# Mutating a nanobody against an ArnR1-like winged helix protein

The target was an ArnR1-like winged helix-turn-helix domain-containing protein from Thermoprotei.

Target sequence: MDKRSNSISIDLNVIFRILDVISDQQPHIVNEITAKAGLSKATAVKYIPLLELLGLVEIRGRKPKRVLITEKGLRIYTEMLKLYGLLGIQVP

Starting nanobody, numbered sequentially along the chain: QVKLEESGGGSVQTGGSLRLTCAASGRTSSLGYVGWFRQAPGKEREFVSGIHLRVGLAGYADSVKGRFTISRDNAKNTVDLQMNSLKPEDTAIYYCAAARRPVFAKRAGDYEYWGQGTQVTVSS

Modelled complex:
């Protein structure tokens, strides 16, 4: 198995930044999320589908797509806040 | 622009209780975290308690754990600090502070907006 072609490198800070933007539990379009989270379009295109696959977000509609945090997404976001607090580091 | 106003300060005896309120006005939808700090004469401003406005996760300085409770009311744009079992060491000016992003809770420099402060005096 070619590790480079089959490996997924996951940046947890990127996940946190996206979840932080949508933690208000309102629908957000992807361009809004990329702008508020300080992400490139390429990063958002990679991560938004991943978050849906992991059950952290729900995607509604198509023109435009609207992203909504799930109950699991809120739980993960809250645990990440707790972890950052325990580590004593500034979150992005 | 966000403005913060503290209220509820005053004088109480040791063992007494006070409830502080931080009322936010202006562009409050941008706020993500509210903290209470206090400053005694001749001392540095120190973190007391903070709360994440979207998920309600609260944190406390060790010196106030079990005695102080922070809560939020997003409909009223207020954050309250219930202070029970007060001690003379709690005497200070208490400041409300707010930040747009979650912070590593305990550093005043991470907060963008500040109230004017309210005096709390606990007599023996």
């Amino acid at each position: 198995m070619d590790k480079r072609s089959n490996s997924i490198s996951i940046d947890l800070n990127v996940i946190f930044r996206i979840l932080d933007v949508i933690s208000d539990q309102q629908p957000h379009i992807v361009n809004e999320i990329t702008a508020k989270a300080g992400l490139s379009k390429a990063t958002a295109v990679k991560y938004i589908p991943l978050l849906e696959l992991l059950g952290l977000v729900e995607i509604r509609g198509r023109k435009p797509k609207r992203v909504l945090i799930t109950e699991k997404g809120l739980r993960i976001y809250t645990e990440m806040l707790k972890l950052y607090g325990l580590l004593g580091i500034q979150v992005p | 622009q966000v403005k913060l106003e503290e209220s509820g300060g005053g004088s109480v005896q040791t063992g007494g209780s006070l409830r502080l309120t931080c009322a936010a006005s202006g562009r409050t939808s941008s706020l993500g975290y509210v903290g209470w700090f206090r400053q005694a004469p001749g001392k540095e401003r120190e973190f007391v308690s903070g709360i994440h406005l979207r998920v309600g996760l609260a944190g406390y300085a060790d010196s106030v754990k079990g005695r102080f409770t922070i809560s939020r009311d997003n409909a009223k744009n207020t954050v309250d600090l219930q202070m029970n079992s007060l001690k003379p060491e709690d005497t200070a000016i208490y400041y409300c502070a707010a930040a747009r992003r979650p912070v590593f809770a305990k550093r005043a420099g991470d907060y963008e907006y500040w109230g004017q402060g309210t005096q709390v005096t606990v007599s023996s």

All structures and effects on binding described here came from computation, not from measurement.

1. The first candidate carried P102D in the nanobody's CDR3, where the proline lay against target D20 and L81. Predicted affinity decreased sharply, and the starting design remained the current lead. No reliable binding pose emerged, plausibly because the new carboxylate was repelled by D20 and poorly suited to nonpolar L81.

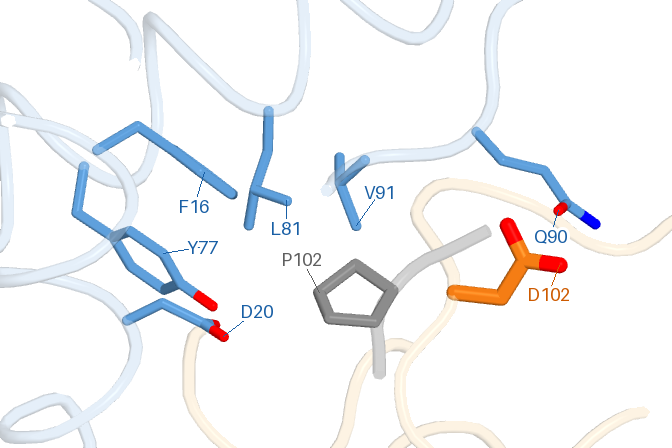
P102D near target F16, D20 and L81, with the old side chain gray, the new one orange and target residues blue. Each close-up shows one of several predicted models, with close polar atoms joined by dashes; the discussion ignores those that don't recur across predictions.

2. D110N neutralized a CDR3 aspartate that only grazed target Q90. This candidate was expected to be a weaker binder and was dropped. It could not be placed confidently on the target, which so marginal a contact did not explain.

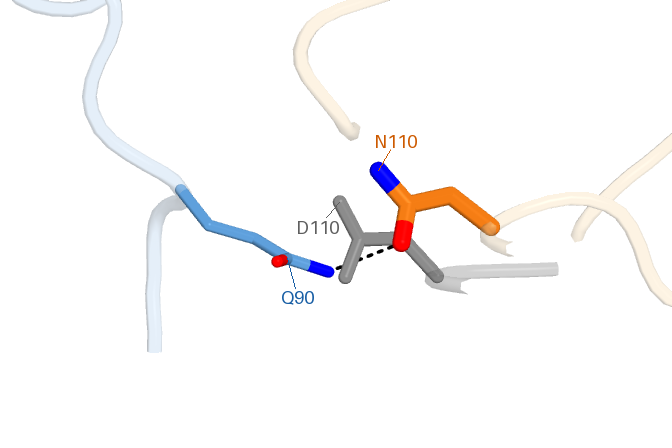
D110N beside target Q90.

3. A58T in CDR2 and Y111F in CDR3 changed residues with no stable target contact. The pair was predicted to boost binding, and the candidate became the current lead. Neither new residue engaged the target, but nanobody R101 gained a hydrogen bond to the backbone of target P92, suggesting an indirect effect on loop position.

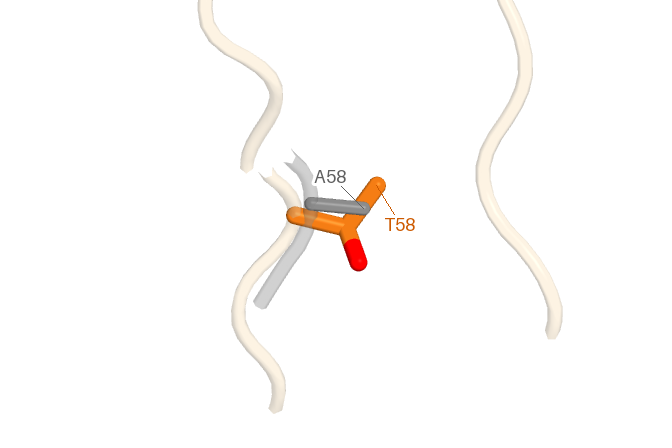
A58T, with no target residue close enough to draw.

4. L57I altered a CDR2 leucine that rested on target L81 and K82. The mutation was predicted to diminish binding greatly and was not kept. Isoleucine met target T78 and L81 instead, while nanobody H52 gained packing and a hydrogen bond with target Y77. Branching nearer the backbone may have cost the reach to K82.

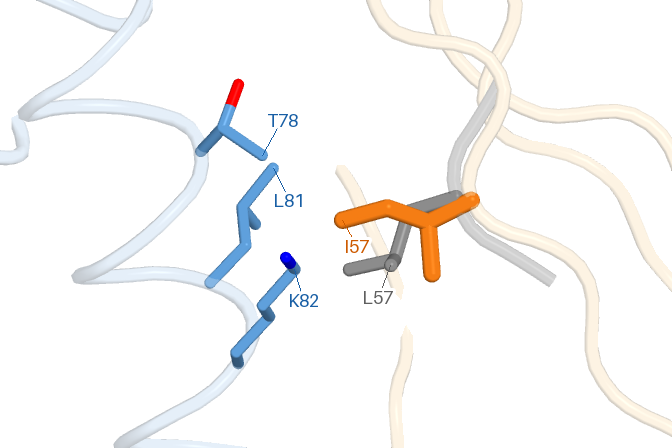
L57I with target T78, L81 and K82.

5. V103I, F104M and R107E were combined in CDR3. V103 and R107 brushed target Q90, whereas F104 lay among target F16, L81, Y84, G85 and I89 through V91. Predicted affinity decreased steeply, and the current lead stood. No dependable pose was found, and the effects of altered packing and charge reversal could not be separated.

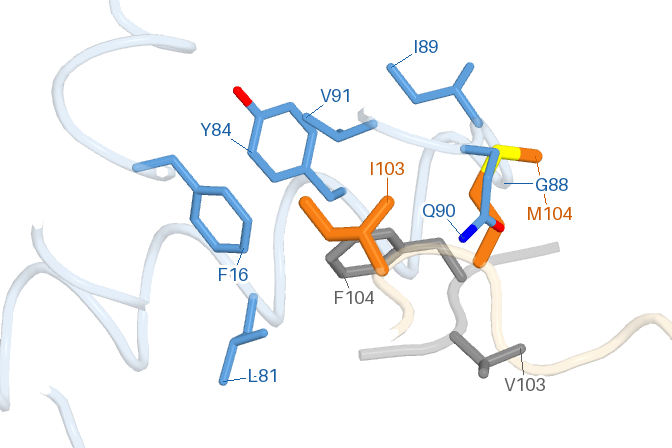
F104M and V103I laid onto the earlier design's pose, near target F16, L81, Y84 and Q90.

6. G32R added a long, positive side chain at a CDR1 position lacking steady target contact. Predicted affinity increased, and the mutation was carried forward. R32 packed against target D20 and formed a salt bridge with it, the likely source of the gain. Nanobody H52 also gained packing on target Y77, although R101 lost its bond to target P92 and F104 left target F16 and V91.

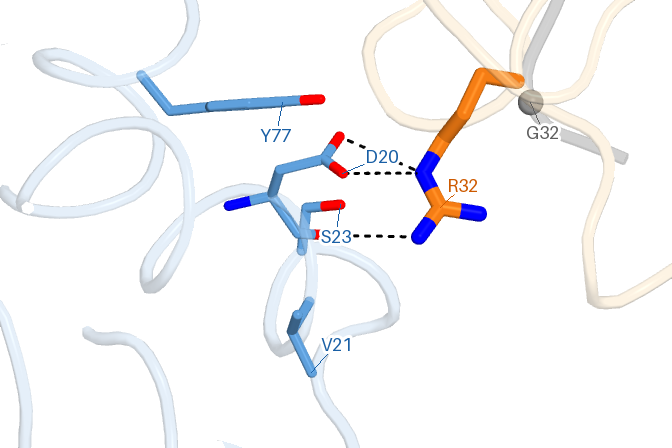
G32R with target D20, V21, S23 and Y77.

7. This candidate combined R54N, R101M and F104R. In CDR2, R54 hydrogen-bonded to target S23 and the D20 backbone and lay against S23 and D24. R101 skimmed target Q90 through P92, and F104 covered target L81, Y84 and G85. A weaker binder was expected, and it was set aside. M101 packed against Q90, but N54 lost the backbone bond and R104 made no lasting contact; either loss may have contributed.

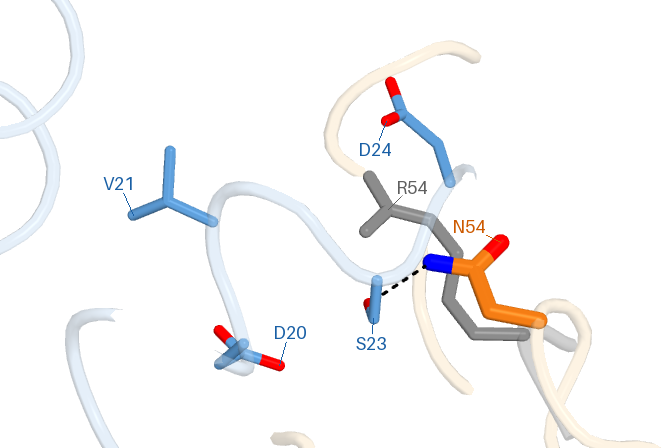
R54N with target D20, V21, S23 and D24.

8. R101K and D110Q replaced CDR3 residues that lightly touched target Q90, with R101 also grazing target V91 and P92. Predicted affinity was essentially unchanged, so the current lead was retained. Both replacements still only brushed Q90, consistent with a peripheral role in this design.

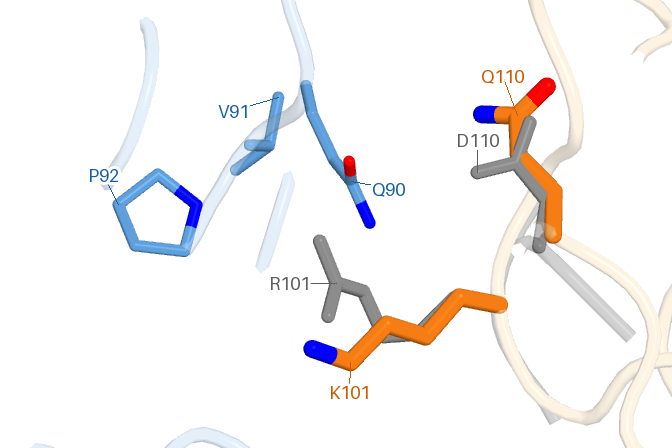
R101K and D110Q near target Q90, V91 and P92.

9. R32N exchanged the arginine paired with target D20 for a shorter, neutral amide. The candidate was expected to be a much weaker binder and was discarded. N32 scarcely reached D20, supporting the inference that arginine's length and charge mattered here.

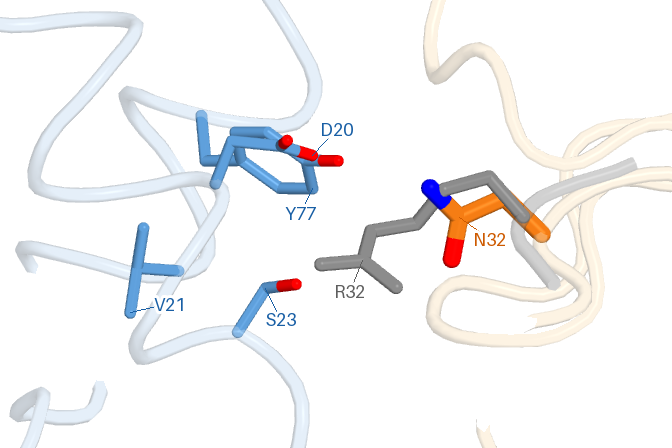
R32N with target D20, V21, S23 and Y77.

10. R54K changed the arginine bonded to target D20 and S23, and P102I the proline resting on target L81. Together they were predicted to diminish binding severely, and neither was kept. The model gave no trustworthy pose. Lysine offers fewer hydrogen-bond donors and isoleucine lacks proline's backbone constraint, so either could have been responsible.

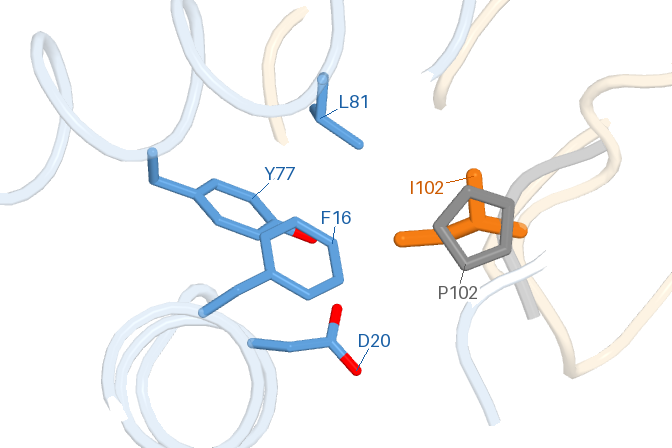
P102I with target F16, D20, Y77 and L81.

11. F104Y added a hydroxyl to the ring lying on target L81, Y84 and G85. Binding was predicted to stay about the same, and the current lead remained. Y104 held no steady contact, suggesting that this aromatic packing was dispensable.

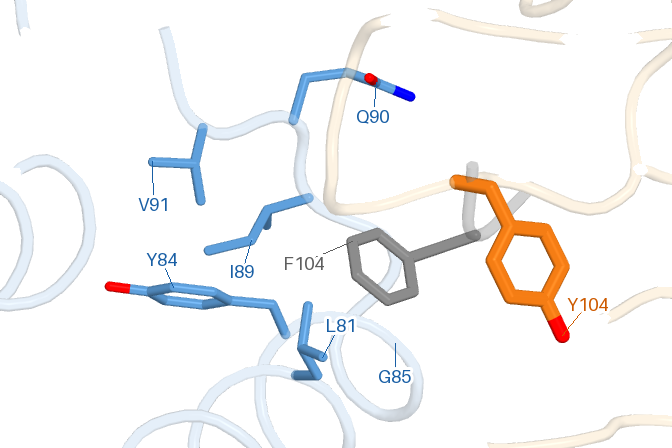
F104Y near target L81, Y84 and G85.

12. V55Y and L57W enlarged CDR2 residues, V55 lying against target Y77 and L57 against target T78, L81 and K82. Predicted affinity decreased markedly, and the pair was abandoned. No convincing complex was obtained, perhaps because the bulky rings could not fit against this helix.

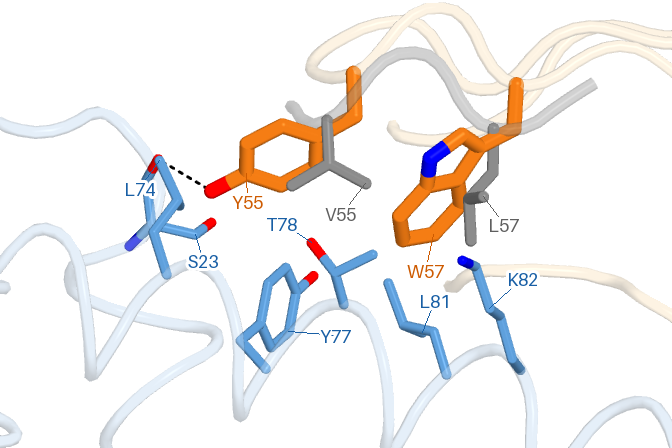
V55Y and L57W near target Y77, T78, L81 and K82.

13. R32K, R54Q and V103A changed, respectively, the salt-bridge partner of target D20, the arginine bonded to target D20 and S23, and a valine grazing target Q90. A far weaker binder was expected, leaving the current lead in place. K32 bonded to the D20 backbone without a salt bridge, Q54 kept its packing but no hydrogen bonds, and A103 remained marginal. The polar losses probably outweighed new packing between nanobody F104 and Q90.

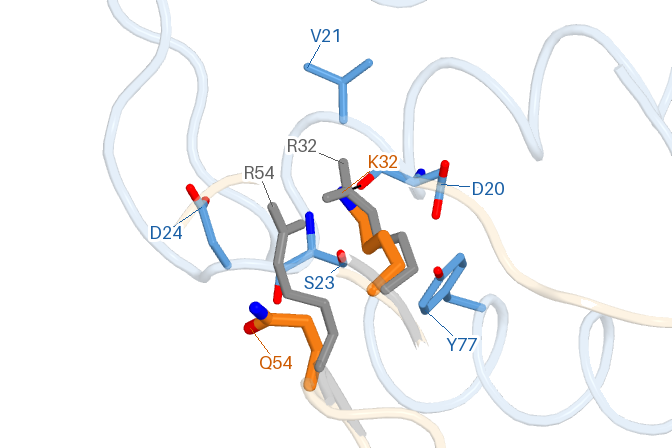
R54Q and R32K near target D20, S23 and D24.

14. H52F replaced a CDR2 histidine that hydrogen-bonded to target Y77 and packed against Y77 and L81, while F104S removed the ring on target L81, Y84 and G85. The combination was predicted to diminish binding greatly and was rejected. Its pose was uncertain. Phenylalanine cannot supply histidine's hydrogen bond, a possible cause that this candidate did not isolate.

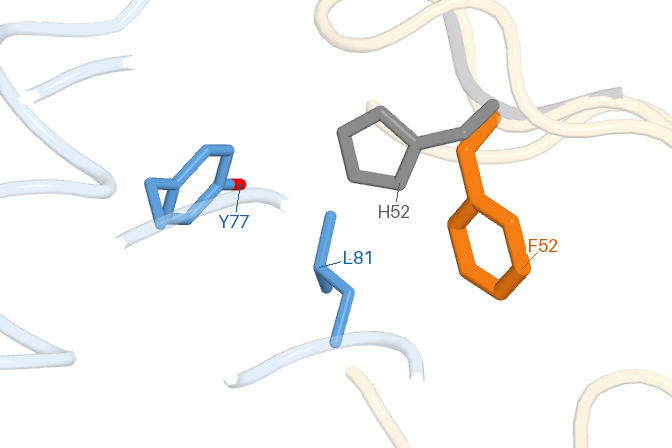
H52F laid onto the earlier design's pose, with target Y77 and L81.

15. R54K was paired with F104Q, changing the arginine bonded to target D20 and S23 and the phenylalanine on target L81, Y84 and G85. Predicted affinity decreased sharply, so neither advanced. K54 still lay against target S23 and D24 but formed no hydrogen bonds, and Q104 kept only Y84 and G85. Since F104Y had shed its packing without penalty, the missing bonds seemed the likelier cause.

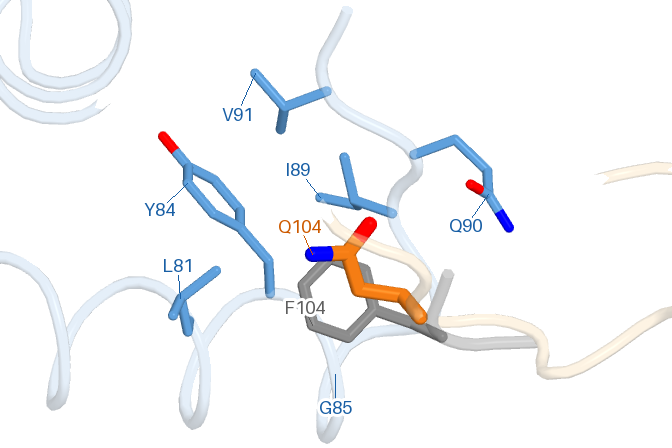
F104Q near target L81, Y84 and G85.

16. Y33V in CDR1 accompanied F104I and G109S in CDR3. Of the old residues, only F104 had steady contacts, with target L81, Y84 and G85. The set was predicted to boost binding greatly, and this candidate became the current lead. I104 merely grazed G85, and V33 and S109 made no stable contact. However, nanobody R54 gained a hydrogen bond to the backbone of target V21, while A105 packed against target G88 and R107 bonded to its backbone. The loops may have settled differently, though no single mutation could be credited.

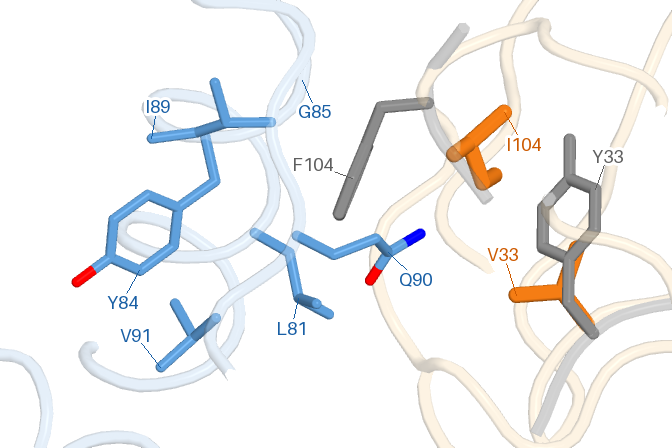
F104I and Y33V, with target L81, Y84, G85 and Q90.

17. V103L lengthened a valine that now packed against target Y84 and Q90 and made a backbone hydrogen bond to Q90. The candidate was expected to be a much weaker binder and was not retained. L103 added contact with target L81 but lost that bond. Nanobody A105 and R107 also lost their hold on target G88, and D110 its hydrogen bond to Q90, suggesting that the extra bulk displaced CDR3.

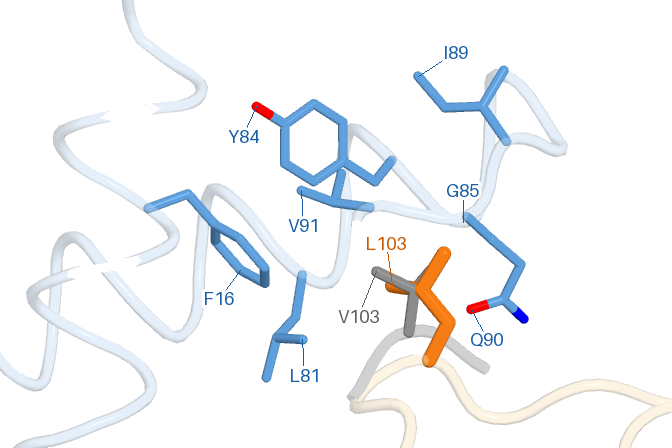
V103L near target L81, Y84 and Q90.

18. V55H, V103L and D110Q altered the valine on target Y77, the valine on target Y84 and Q90, and the aspartate hydrogen-bonded to Q90. Predicted affinity decreased steeply, and the current lead stayed. No reliable pose emerged. V103L alone had been damaging and may have sufficed, leaving the other mutations' effects unresolved.

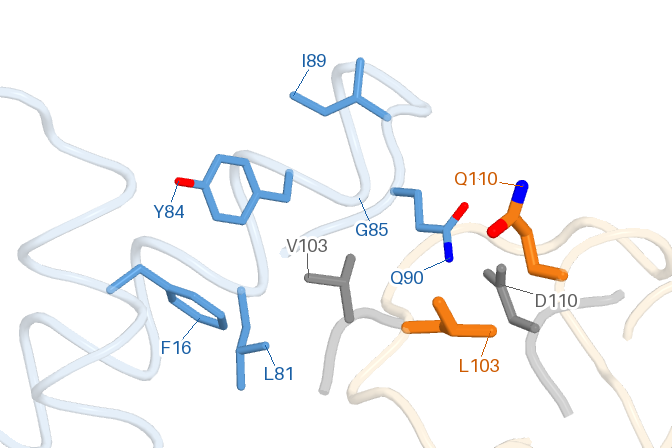
V103L and D110Q near target L81, Y84 and Q90.

The best design overall was candidate 16, which carried G32R, Y33V, A58T, F104I, G109S and Y111F. It had a confidently modelled interface and was expected to be a far stronger binder than the starting nanobody.

Final sequence: QVKLEESGGGSVQTGGSLRLTCAASGRTSSLRVVGWFRQAPGKEREFVSGIHLRVGLTGYADSVKGRFTISRDNAKNTVDLQMNSLKPEDTAIYYCAAARRPVIAKRASDFEYWGQGTQVTVSS

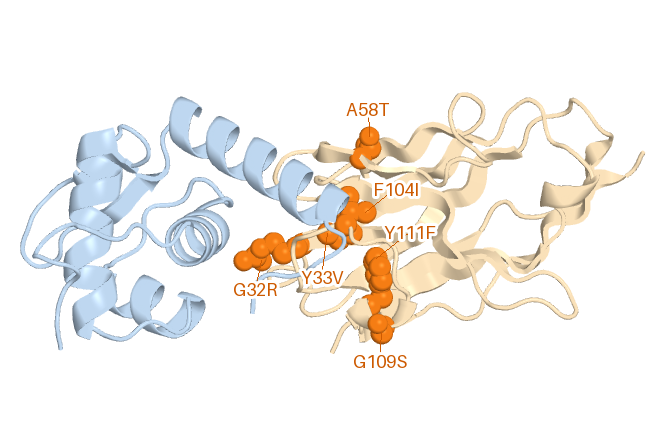
The final complex, with the target pale blue, the nanobody pale orange and side chains differing from the start as orange spheres.

The predictions favored arginines facing the target's D20 to D24 stretch: nanobody R32 for a salt bridge and, on evidence from combined mutations, R54 for hydrogen bonds. Against target Y77, L81 and K82, they favored a hydrogen-bonding H52 and the modest aliphatic side chains of V55 and L57. In CDR3, they favored P102 against target F16 and D20 and a compact V103 against target Y84 and Q90, with A105 and R107 engaging target G88, and R101 and D110 engaging Q90. Nanobody position 104 did not need an aromatic ring. The changes to avoid were an acid at 102, asparagine at 32 or 110, isoleucine at 57, leucine at 103, and large aromatics at 55 and 57 together.